Sequence changes in a nanobody against a Bacillales cupin

The surface covered by this nanobody was a patch of beta strands and neighbouring loops on a cupin type-2 domain-containing protein from Bacillales. It mixed hydrophobic side chains with polar ones, several of them acidic. All structures and binding effects described here were predicted by computer, not measured in a laboratory.

Target sequence: MEIKQREKQTDVVQAFFQHQYPNANVTVGYVTIPAGERLPKEGTTAHHEQEYSYVLKGSLKGESGKEPYEINAGEFSYIPAGEPHWCVNEGQEAVELVYAMVETK

Starting nanobody: ELQLVESGGGLVQAGGSLTVSCAASGDISTIEAMGWSRQAPGKERELVAEIILWGATNYADTVKGRFTISRDNAKNTLYLQMNSLKPEDTAMYYCAAKDSFLKPKYDHWGQGTQVTVSG

This is the structural model for those sequences.
């Protein structure tokens, strides 16, 4: 059993676990997204990893698979591999979330 | 389409300083993180510094306090300022980019620039 503690820095993606299995790569971590930041800067992004998130503080708005969404503190999200998406923190404070990126082979 | 070209490597004495540069061209609008990795002979490639699209930075413990990553968005150029260089910093330094800051693996790599620190 491994236990990791996040550092209280406002500008850091912290990958706590990065595990390679025969048929999957799994990354689990913590991220802080500053107020006003859009991801990506323009357009949409897509990746081969399955993306799971849980929002600890704040809210994100965006689109995923051409569907508009808002995710708030206390909510989980799943973005399928290859699905085009973007989000923005339109709030006044940083958004904090836990994420998992799962690449299947 | 995305191209990364490193420059500025060379020979420097221990305790000295050196800046390496990476010119990015092509489709960079979706890049969410860029970084510098290094590979010494007989060793695995090591990420030494990373900068996220809003300017947040991460450093390997072995270089923290000595190396500074920065990005000039107007020139699409990534920099690594290396101070207080040690012989163990000798390596090929690679520029890298990825389109999601959450993914662990970098997708785009330059050809590398050699840094040699003599003591």
């Amino acid at each position: 059993m491994e236990i990791k503690q996040r550092e209280k820095q406002t500008d850091v993606v912290q990958a706590f676990f990065q595990h390679q299995y025969p048929n999957a790569n799994v990354t689990v971590g913590y991220v802080t997204i500053p107020a006003g930041e859009r991801l990506p800067k323009e357009g949409t992004t897509a990746h081969h990893e399955q993306e799971y998130s849980y929002v600890l503080k704040g809210s994100l708005k965006g689109e995923s698979g051409k569907e508009p969404y808002e995710i708030n503190a206390g909510e989980f999200s799943y973005i399928p591999a290859g699905e085009p998406h973007w989000c923005v923190n339109e709030g006044q404070e940083a958004v904090e979330l836990v994420y998992a990126m799962v690449e299947t082979k | 389409e995305l191209q990364l070209v490193e420059s500025g490597g060379g020979l420097v004495q221990a305790g000295g300083s050196l800046t390496v540069s990476c010119a990015a061209s092509g489709d960079i609008s979706t890049i969410e993180a860029m970084g510098w990795s290094r590979q010494a002979p007989g060793k695995e490639r090591e990420l030494v510094a990373e900068i996220i699209l809003w300017g947040a930075t991460n450093y390997a413990d072995t270089v923290k306090g000595r190396f500074t990553i920065s990005r000039d968005n107007a020139k699409n150029t990534l920099y690594l300022q290396m101070n207080s260089l040690k012989p163990e910093d000798t390596a090929m330094y690679y520029c890298a980019a990825k389109d999601s800051f959450l993914k662990p693996k970098y997708d785009h790599w330059g050809q590398g620039t050699q840094v040699t620190v003599s003591g």

Residues are numbered sequentially along each chain, without an antibody numbering scheme. At the start, the nanobody's CDR1 loop touched target Pro40, CDR2 lay against Asp11 and the stretch from Ile33 to Leu39, and CDR3 reached across the strands bearing Val31, Tyr99 and Met101. Each variant was built from the running best and compared with it.

The first variant, F101I in CDR3, ranked higher and became the running best. Phe101 had rested against target Val13, Val31 and Leu39, and isoleucine kept Val13 and Leu39. Nearby, binder Leu102 gained target Glu51 and binder Lys103 gained target His47, so the smaller hydrophobic side chain may have let the loop settle more closely.

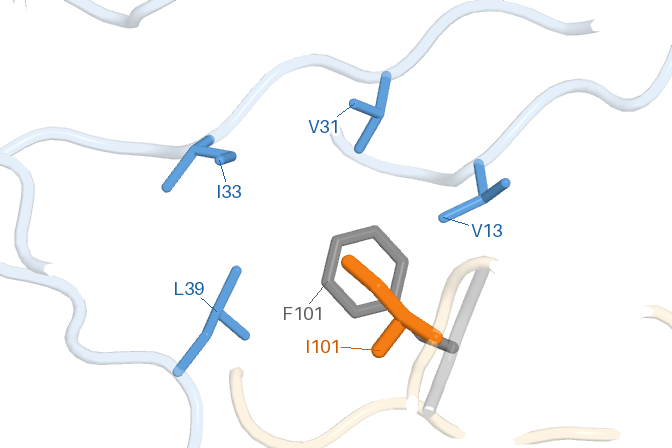
F101I, with the old side chain in gray, the new one in orange, and target Val13, Val31, Ile33 and Leu39 in blue. In every panel, a dashed line is a polar contact in that particular model; only those that persist from model to model count as bonds in the text.

S100D+L102D ranked far lower. In CDR3, Ser100 had only grazed the target, but Leu102 had nestled among target Val13, Val31, Glu51, Tyr99 and Met101. The variant could not be placed reliably. A carboxylate in that largely hydrophobic site, beside a glutamate, was a plausible cause, although the two mutations were not separated.

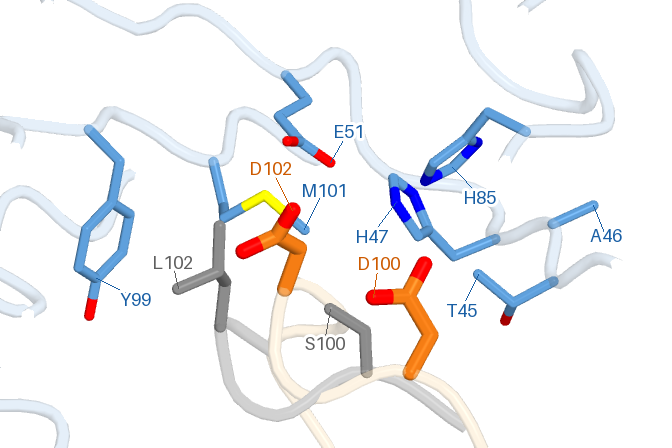
S100D+L102D laid onto the earlier design's pose, near target His47, Glu51, Tyr99 and Met101.

E32I+A56M was expected to reduce affinity sharply. Glu32 in CDR1 had contacted target Leu39 and Pro40, and Ala56 in CDR2 had contacted target Asp11. No dependable binding arrangement emerged, leaving it unclear whether the branched isoleucine, the longer methionine or both were responsible.

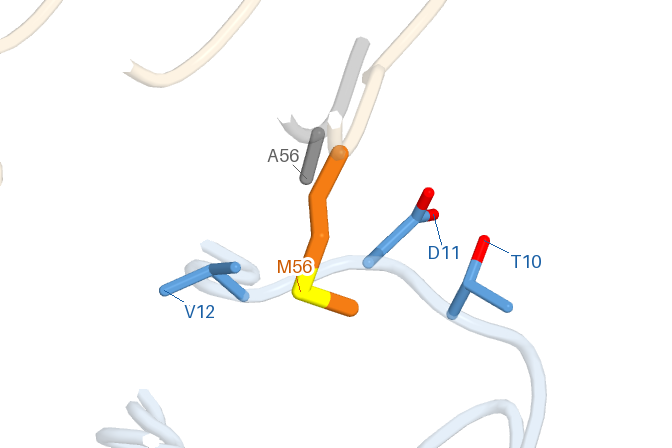
A56M beside target Thr10, Asp11 and Val12.

With S29N+L102R, the design ranked lower. Asn29 in CDR1 gained hydrogen bonds to target Glu42, and Arg102 formed a salt bridge with target Glu51. However, position 102 lost target Val13, and binder Leu53 lost target Leu39. The new ion pair may not have repaid the cost of putting a charge among hydrophobic residues.

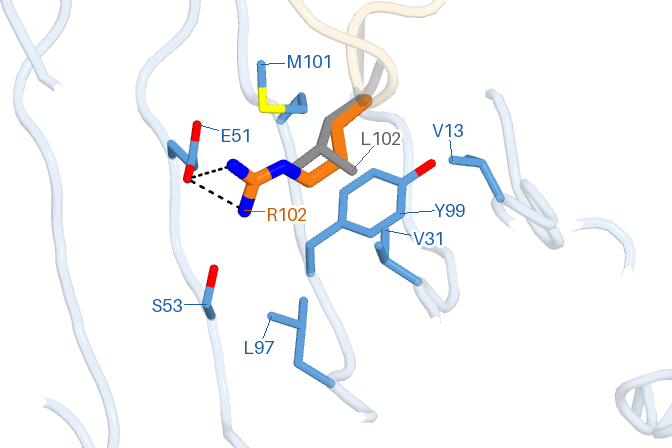
L102R among target Val13, Val31, Glu51, Tyr99 and Met101.

S29G alone left the ranking about the same and was not kept. Binder Ser29 had merely brushed target Pro40, Lys41 and Glu42, whereas glycine made a backbone-to-backbone hydrogen bond with Glu42. That bond brought no evident benefit by itself.

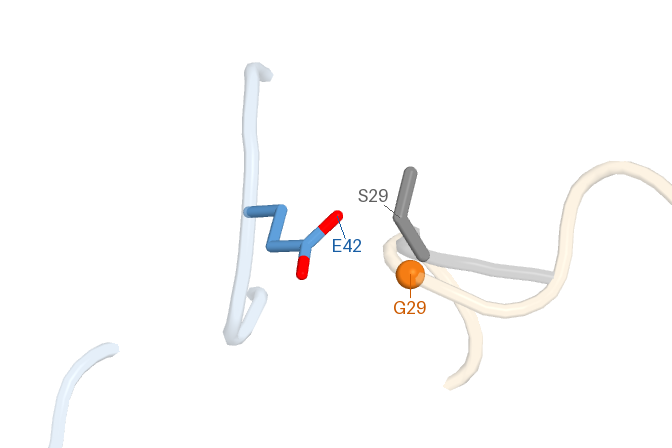
S29G next to target Glu42.

D99G in CDR3 also ranked level with the running best and was set aside. Both aspartate and glycine hydrogen-bonded to target Thr45 through the backbone, which probably explained why the side chain was dispensable. Binder Lys103 meanwhile traded its packing against target Glu49 for a salt bridge.

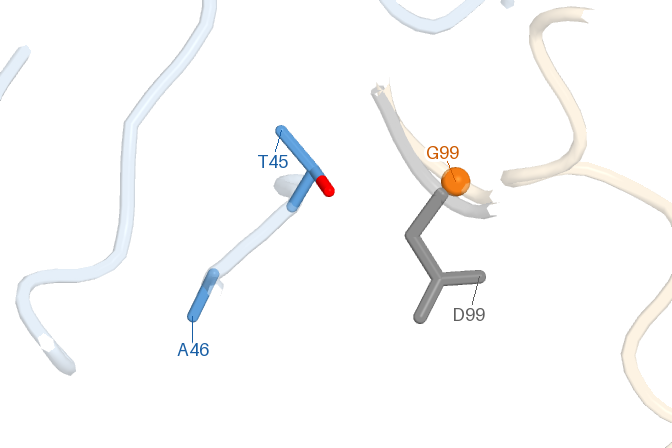
D99G beside target Thr45 and Ala46.

S29G+K103S was expected to enhance affinity, and both mutations were carried forward. Gly29 made backbone hydrogen bonds with target Lys41 and Glu42. Where Lys103 had leaned on target His47 and Glu49, Ser103 hydrogen-bonded to Glu49, and binder Ser100 now settled against His47. Since S29G alone had been neutral, the gain seemed to require K103S, perhaps because a short hydrogen-bond donor fitted better than a long, flexible lysine.

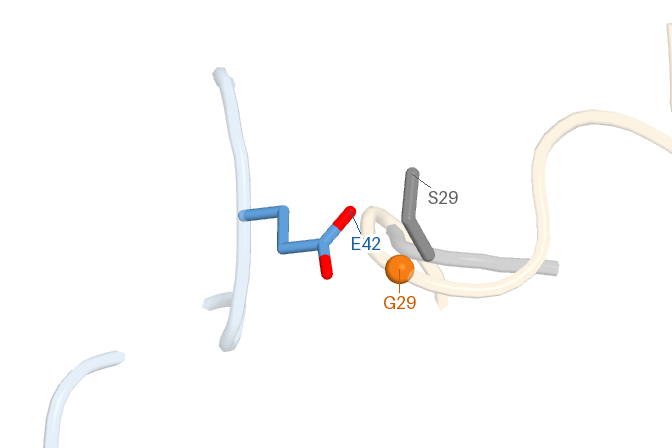
The S29G mutation of S29G+K103S, with target Glu42.

I52H+W54K+I101L ranked far lower. In CDR2, Ile52 had scarcely reached the target, while Trp54 had spread across target Asp11, Ile33, Pro34, Glu37 and Leu39 and hydrogen-bonded to the Asp11 backbone. Binder Ile101 had contacted target Val13 and Leu39. The variant had no trustworthy placement. Losing the broad indole ring was a likely contributor, but the other mutations could have mattered too.

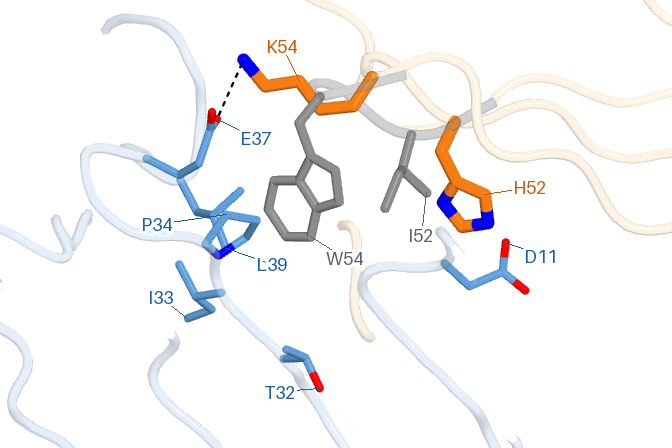
I52H+W54K near target Asp11, Ile33, Pro34, Glu37 and Leu39.

For S100R+S103T, a large reduction in affinity was expected. Arg100 still contacted target His47, but Thr103 lacked serine's hydrogen bond to target Glu49. Binder Asp99, Leu102 and Lys105 also lost their links to target Thr45, Glu51 and Glu103, respectively. Extra bulk at one or both positions may have displaced much of CDR3.

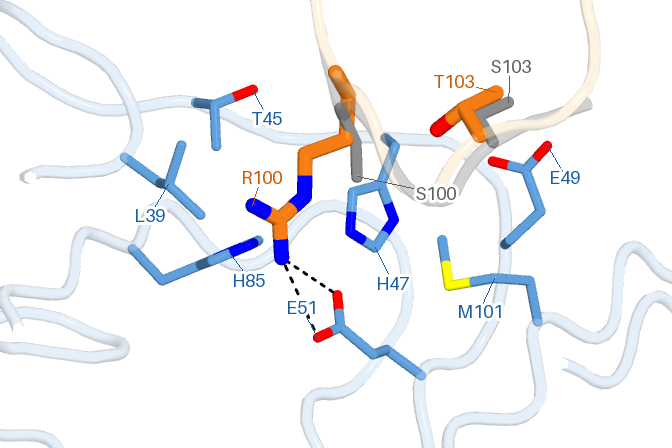
S100R+S103T with target Thr45, His47, Glu49 and Glu51.

T30W+I52L+K105R ranked higher, and all three mutations entered the running best. In CDR1, Thr30 had made only glancing contacts, whereas Trp30 lay against target Thr45 and formed a backbone hydrogen bond to it. Leu52 stayed at the fringe, Arg105 preserved the salt bridge to target Glu103, and binder Asp99 gained contact with target His47. The added packing by tryptophan offered one explanation, though no variant isolated it.

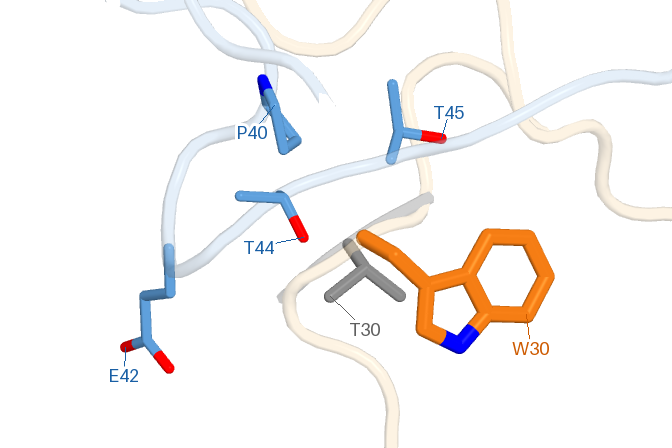
T30W beside target Pro40, Glu42, Thr44 and Thr45.

E32M+W54F+S100N fell far lower in the ranking. It altered all three loops: Glu32 against target Leu39 and Pro40, Trp54 on its broad patch, and Ser100 against target His47. Phenylalanine is smaller than tryptophan and lacks its ring hydrogen-bond donor, but with no reliable complex to inspect, the blame could not be divided.

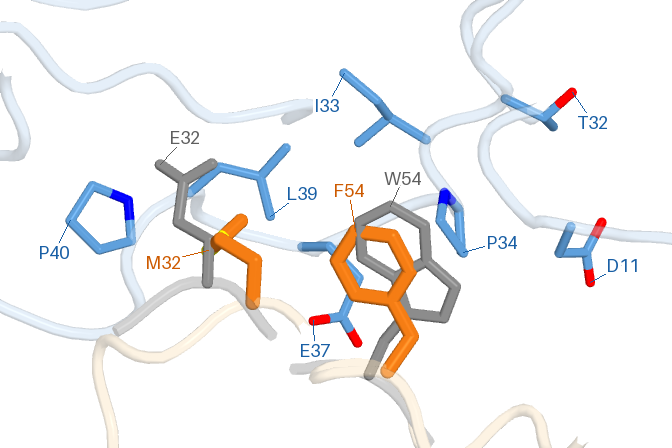
E32M+W54F near target Asp11, Ile33, Leu39 and Pro40.

L52P was expected to reduce affinity greatly. Binder Leu52 had only skimmed target Asp11, Val12 and Val13, and proline made no consistent contact. Although binder Trp54 picked up target Val12, it lost its hydrogen bond to Asp11. Binder Leu53 also lost target Leu39, and Trp30 lost its bond to target Thr45. Proline restricts the backbone and lacks an amide hydrogen, so it probably distorted the support for these residues.

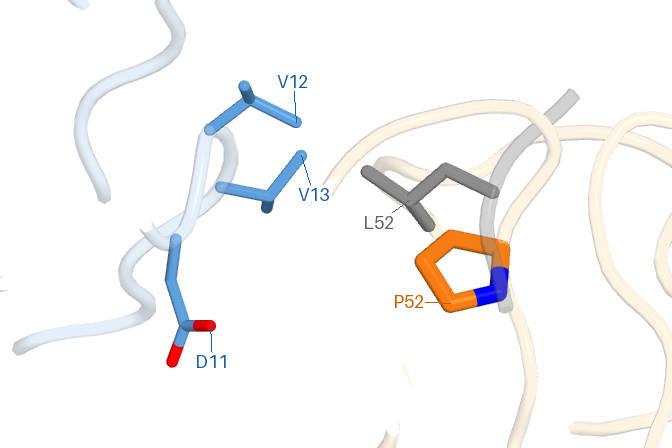
L52P alongside target Asp11, Val12 and Val13.

The single mutation W54N ranked far lower, and the nanobody could no longer be positioned with confidence. Asparagine can donate a hydrogen bond, but presumably could not cover target Ile33, Pro34 and Leu39 as the indole had. This was the most direct evidence that Trp54 mattered.

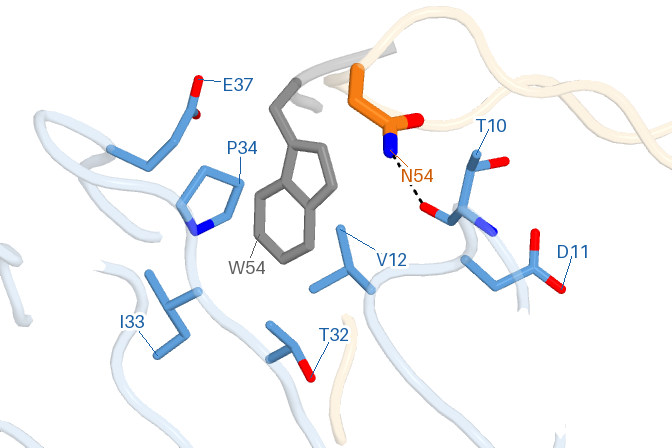
W54N with target Asp11, Ile33, Pro34 and Glu37.

P104T in CDR3 left expected affinity essentially unchanged, so proline stayed. Pro104 had contacted target Thr27, while threonine contacted target Gln18, and binder Leu53 lost its contact with target Lys41. The position appeared to tolerate this change of partner.

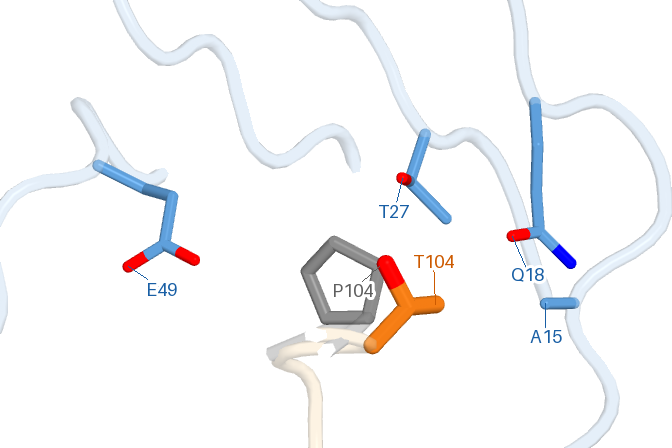
P104T near target Gln18 and Thr27.

D107N made little difference to the ranking and was not retained. Binder Asp107 had hardly reached target His48, and asparagine had no stable contact, suggesting that the charge at this end of CDR3 contributed little.

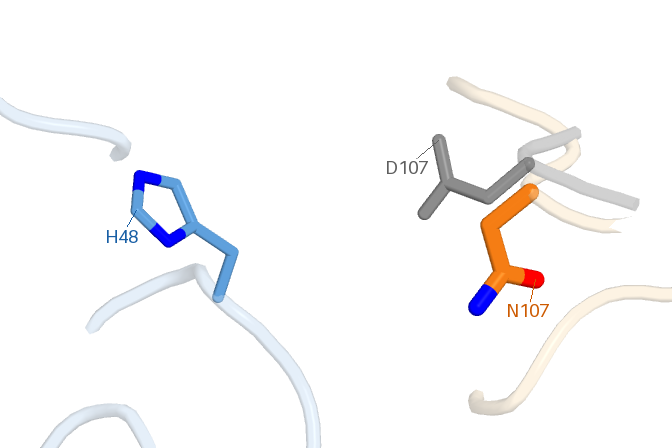
D107N and target His48.

G29S+W30G+E32D ranked far lower. In CDR1, Ser29 lacked the backbone bond to target Glu42, Gly30 lost the hold on target Thr45, and the shorter Asp32 only just reached target Leu39 and Pro40. Binder Leu53 and Asp99 also lost target Lys41 and His47, respectively. CDR1 seemed to have loosened as a whole, with no single mutation identifiable as the cause.

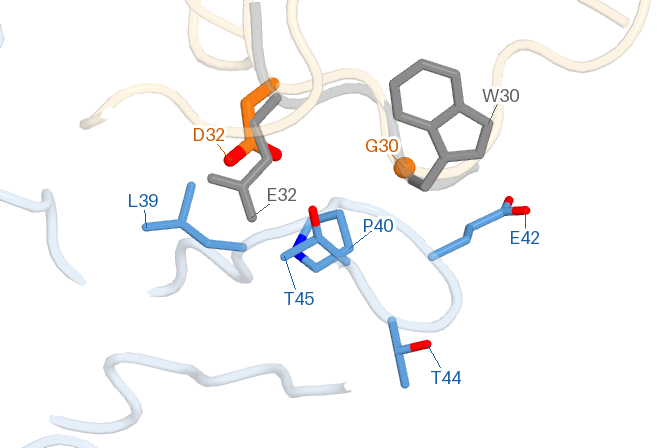
W30G+E32D beside target Leu39, Pro40, Glu42 and Thr45.

The best design overall carried S29G+T30W+I52L+F101I+K103S+K105R. It ranked far higher than the start, and its interface was predicted with moderate confidence.

Final nanobody: ELQLVESGGGLVQAGGSLTVSCAASGDIGWIEAMGWSRQAPGKERELVAEILLWGATNYADTVKGRFTISRDNAKNTLYLQMNSLKPEDTAMYYCAAKDSILSPRYDHWGQGTQVTVSG

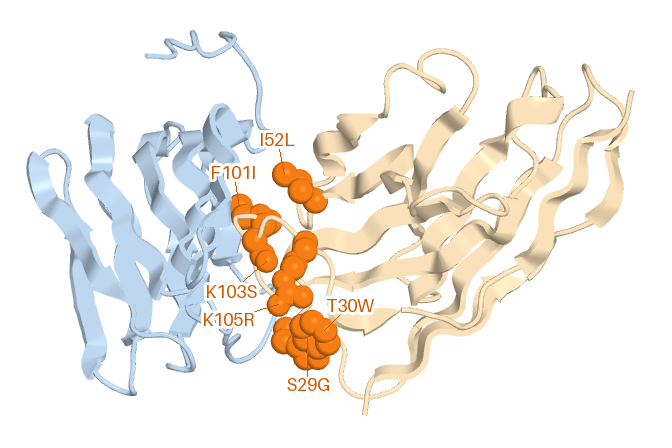
The final complex, with the target in pale blue, the nanobody in pale orange, and side chains that differ from the start as orange spheres.

Against this target, the predictions favored two hydrophobic anchors. One was binder Trp54, covering the patch around target Ile33, Pro34 and Leu39 while bonding to the Asp11 backbone. The other was the aliphatic pair Ile101 and Leu102, set against target Val13, Val31, Leu39, Tyr99 and Met101. Around these, the preferred design had Gly29 and Trp30 making backbone bonds to target Glu42 and Thr45, Glu32 long enough to reach target Pro40, a small Ser100 by target His47, a short donor at 103 for target Glu49, and a positive charge at 105 for target Glu103.

Binder positions 99, 104 and 107 tolerated the substitutions tried. The predictions disfavored replacing Trp54 or putting proline at 52. On the less direct evidence of combined mutations, they also disfavored a charge at 102, added bulk at the two serines 100 and 103, and replacing Glu32.